Biochemist: The target is a DUF2383 domain-containing protein from Alphaproteobacteria, possibly just one domain of it, and the binder is an antibody Fv.

Target sequence: MVTTVGTETDIKSLVRDLIILEHDAIAAYETCIENLSDKSLATQVAAFRKDHQQHLDVLHEMARELSFDPPTSGDMKQVLTTGKVALAGLMGDATILKAMKTNEDDTVAAYRRAADHGDAVPKSKAFFASALADEERHRAWMDSTAASL

Starting binder: VH: DVQLQESGPSLVKPSQTLSLTCSVTGDSITNRLWSWIRKFPGNRLEYMGYVSYSGNTYYNPSLKSRISITRDTSKNQYYLDLNSVTTEDTATYYCANGGLQYWGQGTLVTVSA VL: DIVLTQSPATLSVTPGNSVSLSCRASQSIYLYLHWYQQKSHESPRLLIKYADNLMSGIPSRFRGRGRGTRFRLSINSVETEDFGMYFCQQDAGLLLTFGGGTKLEIK

Modelled complex:
Amino acid sequence: MVTTVGTETDIKSLVRDLIILEHDAIAAYETCIENLSDKSLATQVAAFRKDHQQHLDVLHEMARELSFDPPTSGDMKQVLTTGKVALAGLMGDATILKAMKTNEDDTVAAYRRAADHGDAVPKSKAFFASALADEERHRAWMDSTAASL
Amino acid sequence: DVQLQESGPSLVKPSQTLSLTCSVTGDSITNRLWSWIRKFPGNRLEYMGYVSYSGNTYYNPSLKSRISITRDTSKNQYYLDLNSVTTEDTATYYCANGGLQYWGQGTLVTVSA
Amino acid sequence: DIVLTQSPATLSVTPGNSVSLSCRASQSIYLYLHWYQQKSHESPRLLIKYADNLMSGIPSRFRGRGRGTRFRLSINSVETEDFGMYFCQQDAGLLLTFGGGTKLEIK
């Protein structure tokens, strides 16, 4: 089951939920980097984590533009854990990357929906489309790399 | 590379308006939020406010009756005006982006009779 | 206003030793705590965002930890270039606030 992030009816809720999704994605990336045995794979995953950090920075600026406080721990939603594969305790790099690919399905779905959001202004739509492209690239790499192991 | 540079007077008399310019290169000012921060003698930092992508502003409540942040997108500059200054406004003033990653060099403004 | 309290105010260390700096928030700020270094006559330099995300170009001897109200910055094997002021900053609300700073100085 894929996340419901990106289905929000208003832009403030969308941006808030994307911030939550990106924080959880970064946490998953950190766990992935810690558990991968092949250092070259961990280096590539760390590079993808930087893209998520950049997305988070843009989303925080959007929150300020929209005059709302970013989410806190009390605002966390279960949506990020529904359908997500836990990385802790997984054995083997291929298995870990398959789990990461599944987690990237959530970010791809969320940004695809965000790019089509009716209340998004052209500048926001451009960012959402760029972030979608990043997530599609991350997912494709994880999928093909896991298959080759 | 985004670069910021503050400019303006280094000495302002009490009751006057302190006016500073931040010149931005390496990015359009319409692409980010832009902030002013000041550092008092004794190393206390204070966030003053920002101007956003659309030109909306946010001001620190302690300053909001005296502060104005504006921009000129054709010059890729944004500005600080602080009215009715006192010696307590003596500080080093910095411009920075909204995420406070890129900072200018800072400019010391002394308020003295 | 969200108040950030840094401790200690001054920390004297011999190069090569490790240190840990504290920042406490007056209310939960989740992960929205950032660390800056400021050397004499320089602008603040962003070291760490969101409690533990090391910025590009910052040496790996810098590490951040924390969540909620308690945060720490660690420097493993302090180098001579690390001496200066360290500030924490939060952006959990529209009004950004800074800690009072920790001065890291040679022992």

Where is the site?

Structural biologist: Numbering each chain sequentially, it covers helical target residues around H23, R49 to E65 and K123, plus the loop from S67 to S73. All structures and effects here are computed predictions, not measurements.

Biochemist: Is predicted binding enhanced by S to R at VH position 54?

Structural biologist: No, greatly diminished. This CDR-H2 serine hydrogen-bonds to target E65. Arginine could in principle pair with glutamate, but the variant has no reliable pose, perhaps because the side chain is too long.

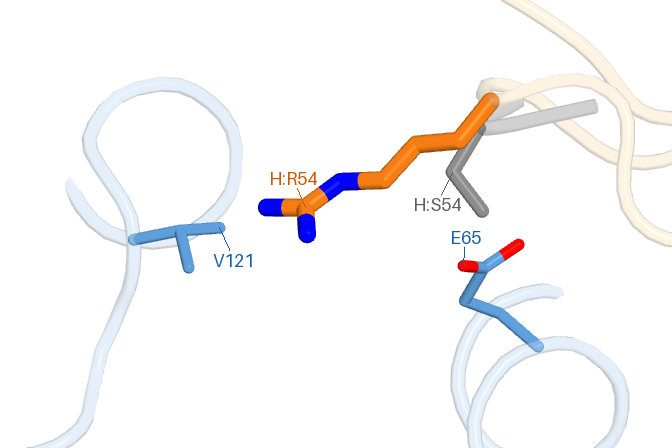
VH S54R laid onto the parent's pose near target E65 and V121, with the old side chain gray, the new orange and target residues blue. Only one of the repeated predictions is pictured each time, with dashes for its possible hydrogen bonds; the text counts only contacts that most of the models share.

Biochemist: How does Y to P at VH position 53, with G to W at VL position 93, look?

Structural biologist: Very poor; predicted binding deteriorates sharply, and placement becomes uncertain. VH Y53 rests against target E65 and K123, while the VL G93 backbone hydrogen-bonds to target R64. Losing the ring or crowding that backbone could each be responsible.

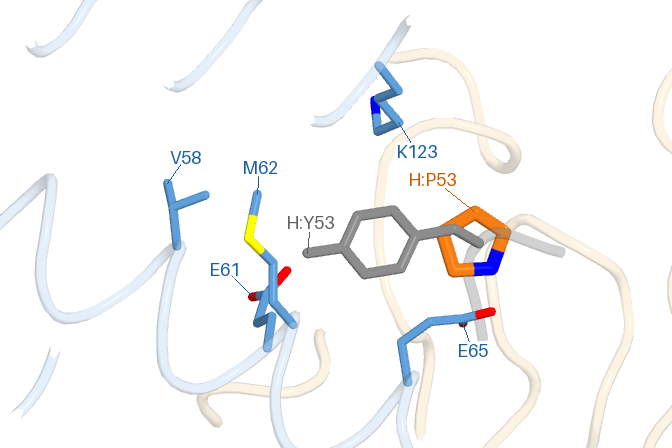
VH Y53P laid onto the parent's pose near target E61, E65 and K123.

Biochemist: Would D to N at VL position 91 help or hurt?

Structural biologist: Hurt, in the prediction. This CDR-L3 aspartate only grazes target R64 and P70, so its contacts hardly explain why the asparagine design lacks a dependable pose.

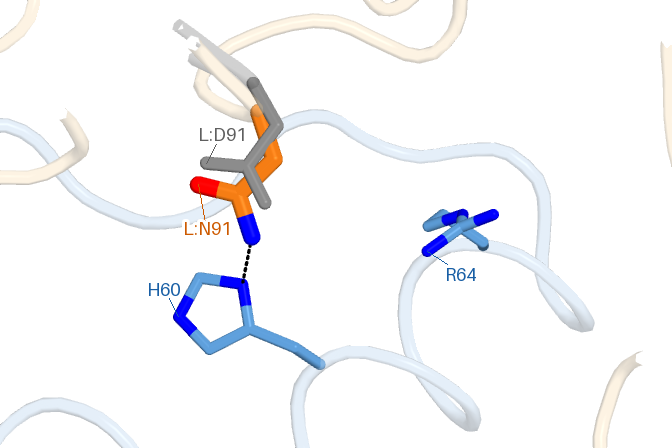
VL D91N near target H60 and R64.

Biochemist: Would L to W at VL position 94 make a stronger or weaker candidate?

Structural biologist: Much weaker, the model suggests. The leucine lies against target R64 and hydrogen-bonds to it through its backbone. Tryptophan yields no convincing complex; its rigid ring may not fit there.

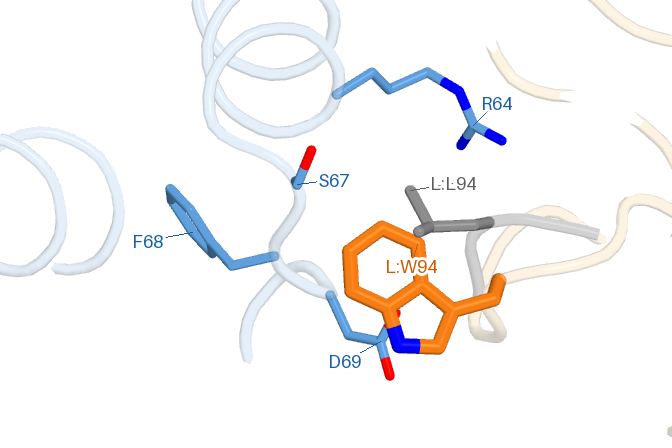
VL L94W laid onto the parent's pose near target R64 and S67 to D69.

Biochemist: Does S to N at VH position 54 reduce predicted affinity?

Structural biologist: Yes, severely. Asparagine can donate hydrogen bonds too, yet serine's bond to target E65 gives way to an uncertain pose. With arginine also failing, I infer that this spot suits a small hydroxyl.

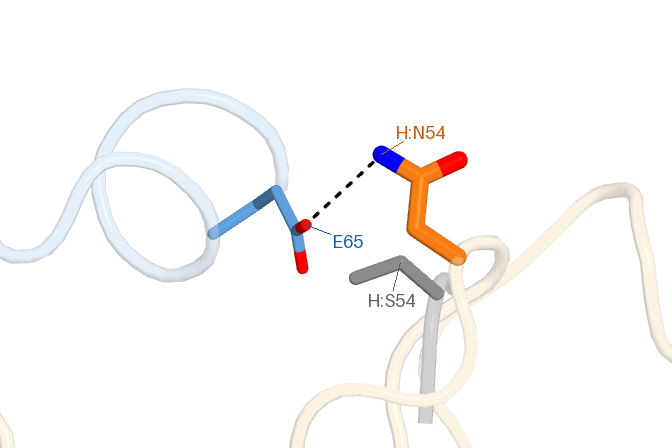
VH S54N beside target E65.

Biochemist: Is predicted binding enhanced by G to S at VH position 98?

Structural biologist: Yes, enhanced. The CDR-H3 glycine has no consistent contact, whereas serine hydrogen-bonds to target E61, plausibly by offering the carboxylate a donor with little added bulk. This design becomes the parent.

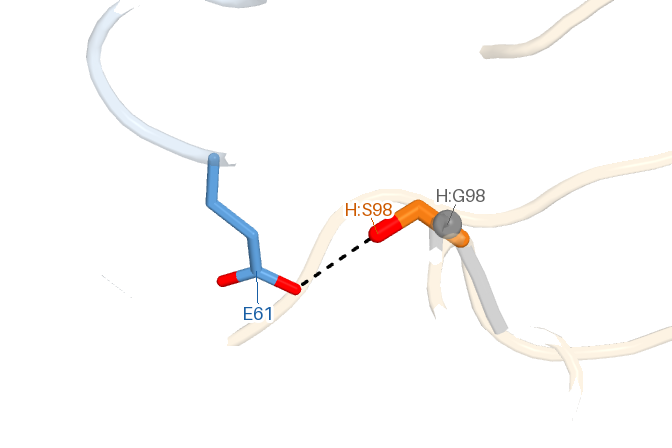
VH G98S beside target E61.

Biochemist: How does L to R at VH position 33, with Y to H at VL position 32, look?

Structural biologist: Poor; modelled binding deteriorates badly, leaving no trustworthy pose. VH L33 packs against target E61 and R64. VL Y32 contacts target H23, H60 and P70, and hydrogen-bonds to H23 and the P71 backbone. Arginine might be repelled by R64, and histidine has less reach than tyrosine, but their effects can't be separated.

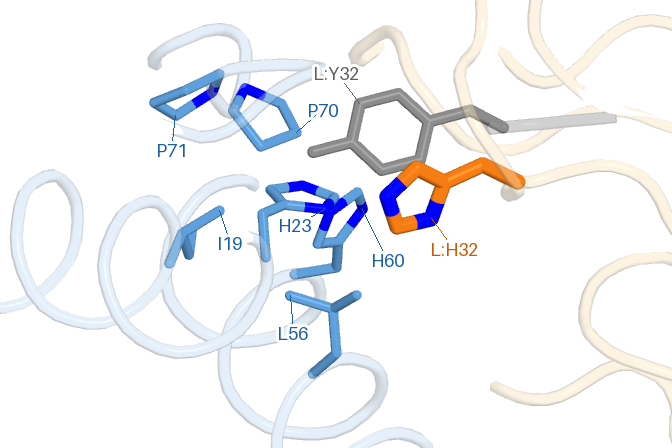
VL Y32H among target H23, H60, P70 and P71.

Biochemist: Would L to R at VL position 94 help or hurt?

Structural biologist: Neither, really, by prediction, so the parent stays. Leucine's packing on target R64 and backbone bonds to R64 and D69 give way to glancing contacts with R64, S67 and D69. Perhaps a flexible chain can move aside where tryptophan cannot.

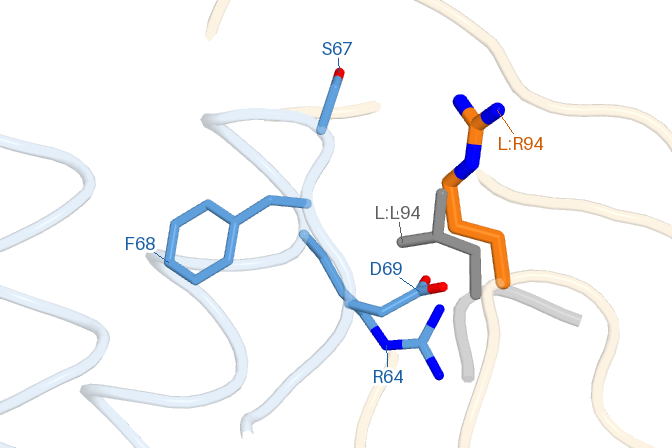
VL L94R near target R64 and S67 to D69.

Biochemist: Would Y to K at VH position 50, with S to Y at VH position 98, be stronger or weaker?

Structural biologist: Far weaker, it seems from the model, which finds no firm pose. VH Y50 lies against target R64 and hydrogen-bonds to its backbone, while VH S98 bonds to target E61. Lysine would bring like charges together, and tyrosine may overfill the serine's space; either could matter.

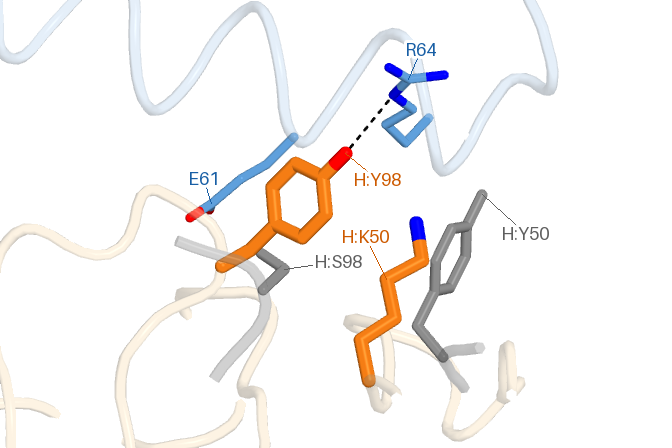
VH S98Y and Y50K near target E61 and R64.

Biochemist: Does Y to T at VL position 32 reduce predicted affinity?

Structural biologist: Yes, drastically. Threonine keeps only the packing against target H60, losing H23, P70 and P71. VL Y30 also loses target M76, and new CDR-L3 contacts with target F68, D69 and T72 don't compensate. Tyrosine's long ring and hydroxyl seem necessary to bridge helices and loop.

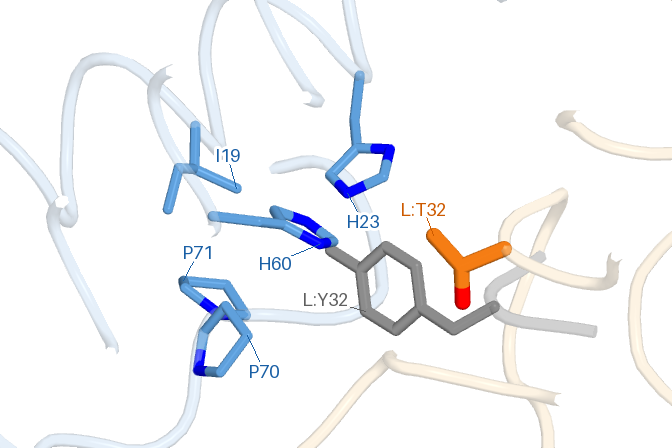
VL Y32T among target H23, H60, P70 and P71.

Biochemist: Is predicted binding enhanced by L to F at VL position 31?

Structural biologist: Yes, enhanced, making this the parent. The CDR-L1 leucine has no stable contact, but phenylalanine reaches target I26 and L56, probably burying that hydrophobic patch. VL N53 gains target K50, and VL L94 gains target F68. The improvement comes despite VH S98 losing its bond to target E61 and VL Y32 losing target P70 and P71.

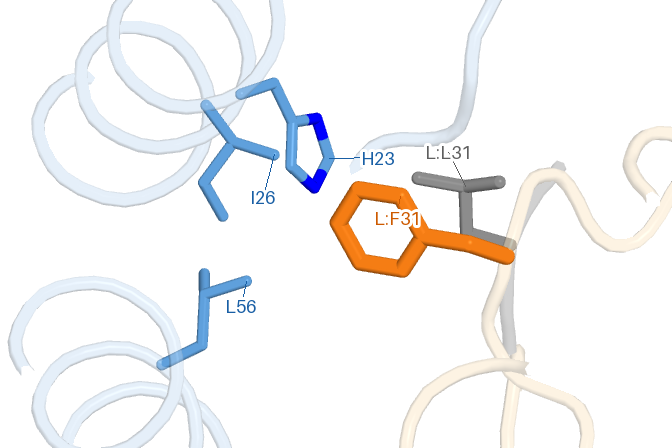
VL L31F near target H23, I26 and L56.

Biochemist: How does L to I at VH position 33, with D to L at VL position 91, look?

Structural biologist: Promising: predicted binding improves, and both substitutions carry forward. Isoleucine packs against target E61 and R64 as leucine does. VL L91 brushes only target H60, where aspartate brushes H60 and R64. VH S98 regains its bond to target E61. These small shifts don't show which substitution helps, though VL position 91 evidently needn't be acidic.

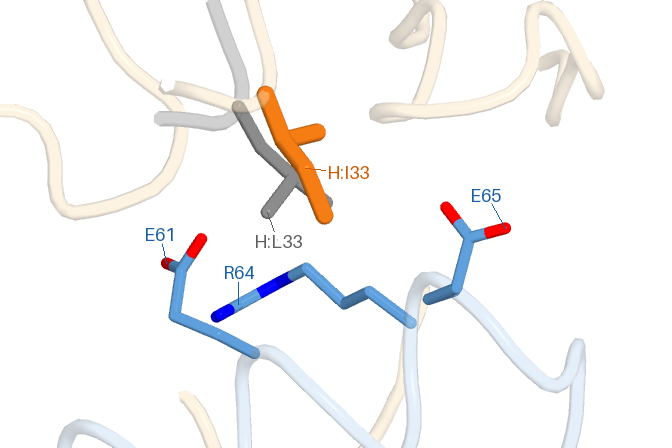
VH L33I near target E61, R64 and E65.

Biochemist: Would S to G at VH position 98, with D to E at VL position 52, help or hurt?

Structural biologist: Hurt considerably, the prediction says, with no settled pose. Glycine removes the hydroxyl that bonds to target E61. VL D52 forms a salt bridge with target R49 in this parent, and glutamate keeps the charge but may overreach. Both could contribute.

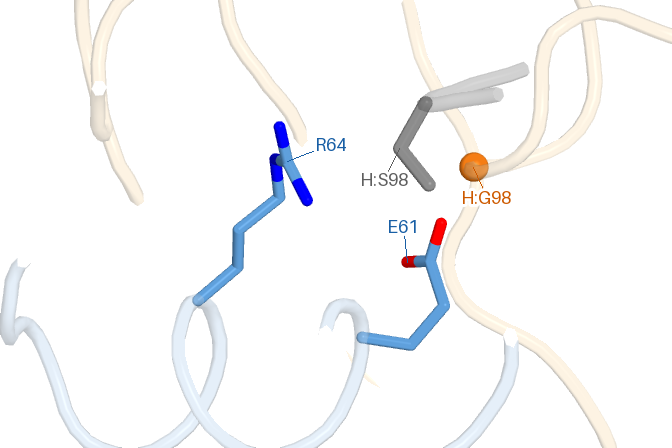
VH S98G near target E61 and R64.

Biochemist: Would S to F at VH position 52 be stronger or weaker?

Structural biologist: Weaker, as modelled. Phenylalanine packs against target R64 and E65 but cannot make serine's hydrogen bond to E65. VH N31 loses its bond to target K123, and VH I33 loses target R64. New hydrogen bonds to R64 from VL L91 and from VH Y50, which gives up its bond to that backbone, apparently don't make up the difference.

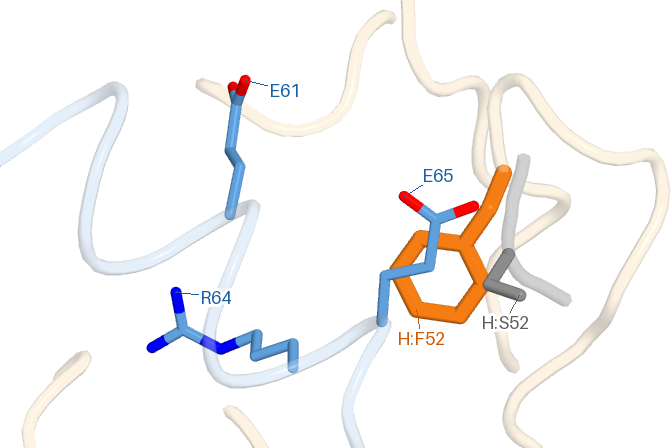
VH S52F near target E61, R64 and E65.

Biochemist: Which design is best overall?

Structural biologist: The one with I33 and S98 in VH and F31 and L91 in VL. It is predicted to bind far better than the start, with a confidently modelled interface.

Its sequence: VH: DVQLQESGPSLVKPSQTLSLTCSVTGDSITNRIWSWIRKFPGNRLEYMGYVSYSGNTYYNPSLKSRISITRDTSKNQYYLDLNSVTTEDTATYYCANSGLQYWGQGTLVTVSA VL: DIVLTQSPATLSVTPGNSVSLSCRASQSIYFYLHWYQQKSHESPRLLIKYADNLMSGIPSRFRGRGRGTRFRLSINSVETEDFGMYFCQQLAGLLLTFGGGTKLEIK

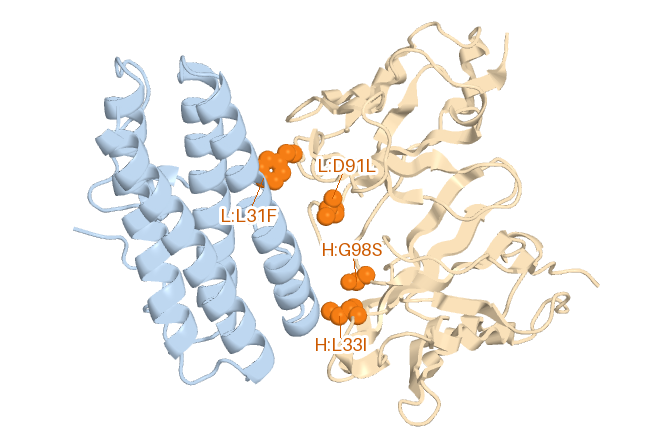
The final complex, target pale blue and binder pale orange, with side chains that differ from the start as orange spheres.

Biochemist: What does this target want from a binder?

Structural biologist: The predictions favor small hydroxyls facing its glutamates: VH S52 and S54 at E65, and VH S98 at E61. They favor aromatic rings at VL position 31, covering target I26 and L56, and VL position 32, where tyrosine engages target H23 and H60.

The best design also sets VH I33, VH Y50 and VL L94 against target R64, and VH Y53 against target E65 and K123. VL K49, D52 and R67 form salt bridges with target D57, R49 and E30, respectively, though none of these is tested alone.

The predictions argue against enlarging the CDR-H2 serines, shortening VL Y32, or placing asparagine at VL position 91 or tryptophan at VL position 94.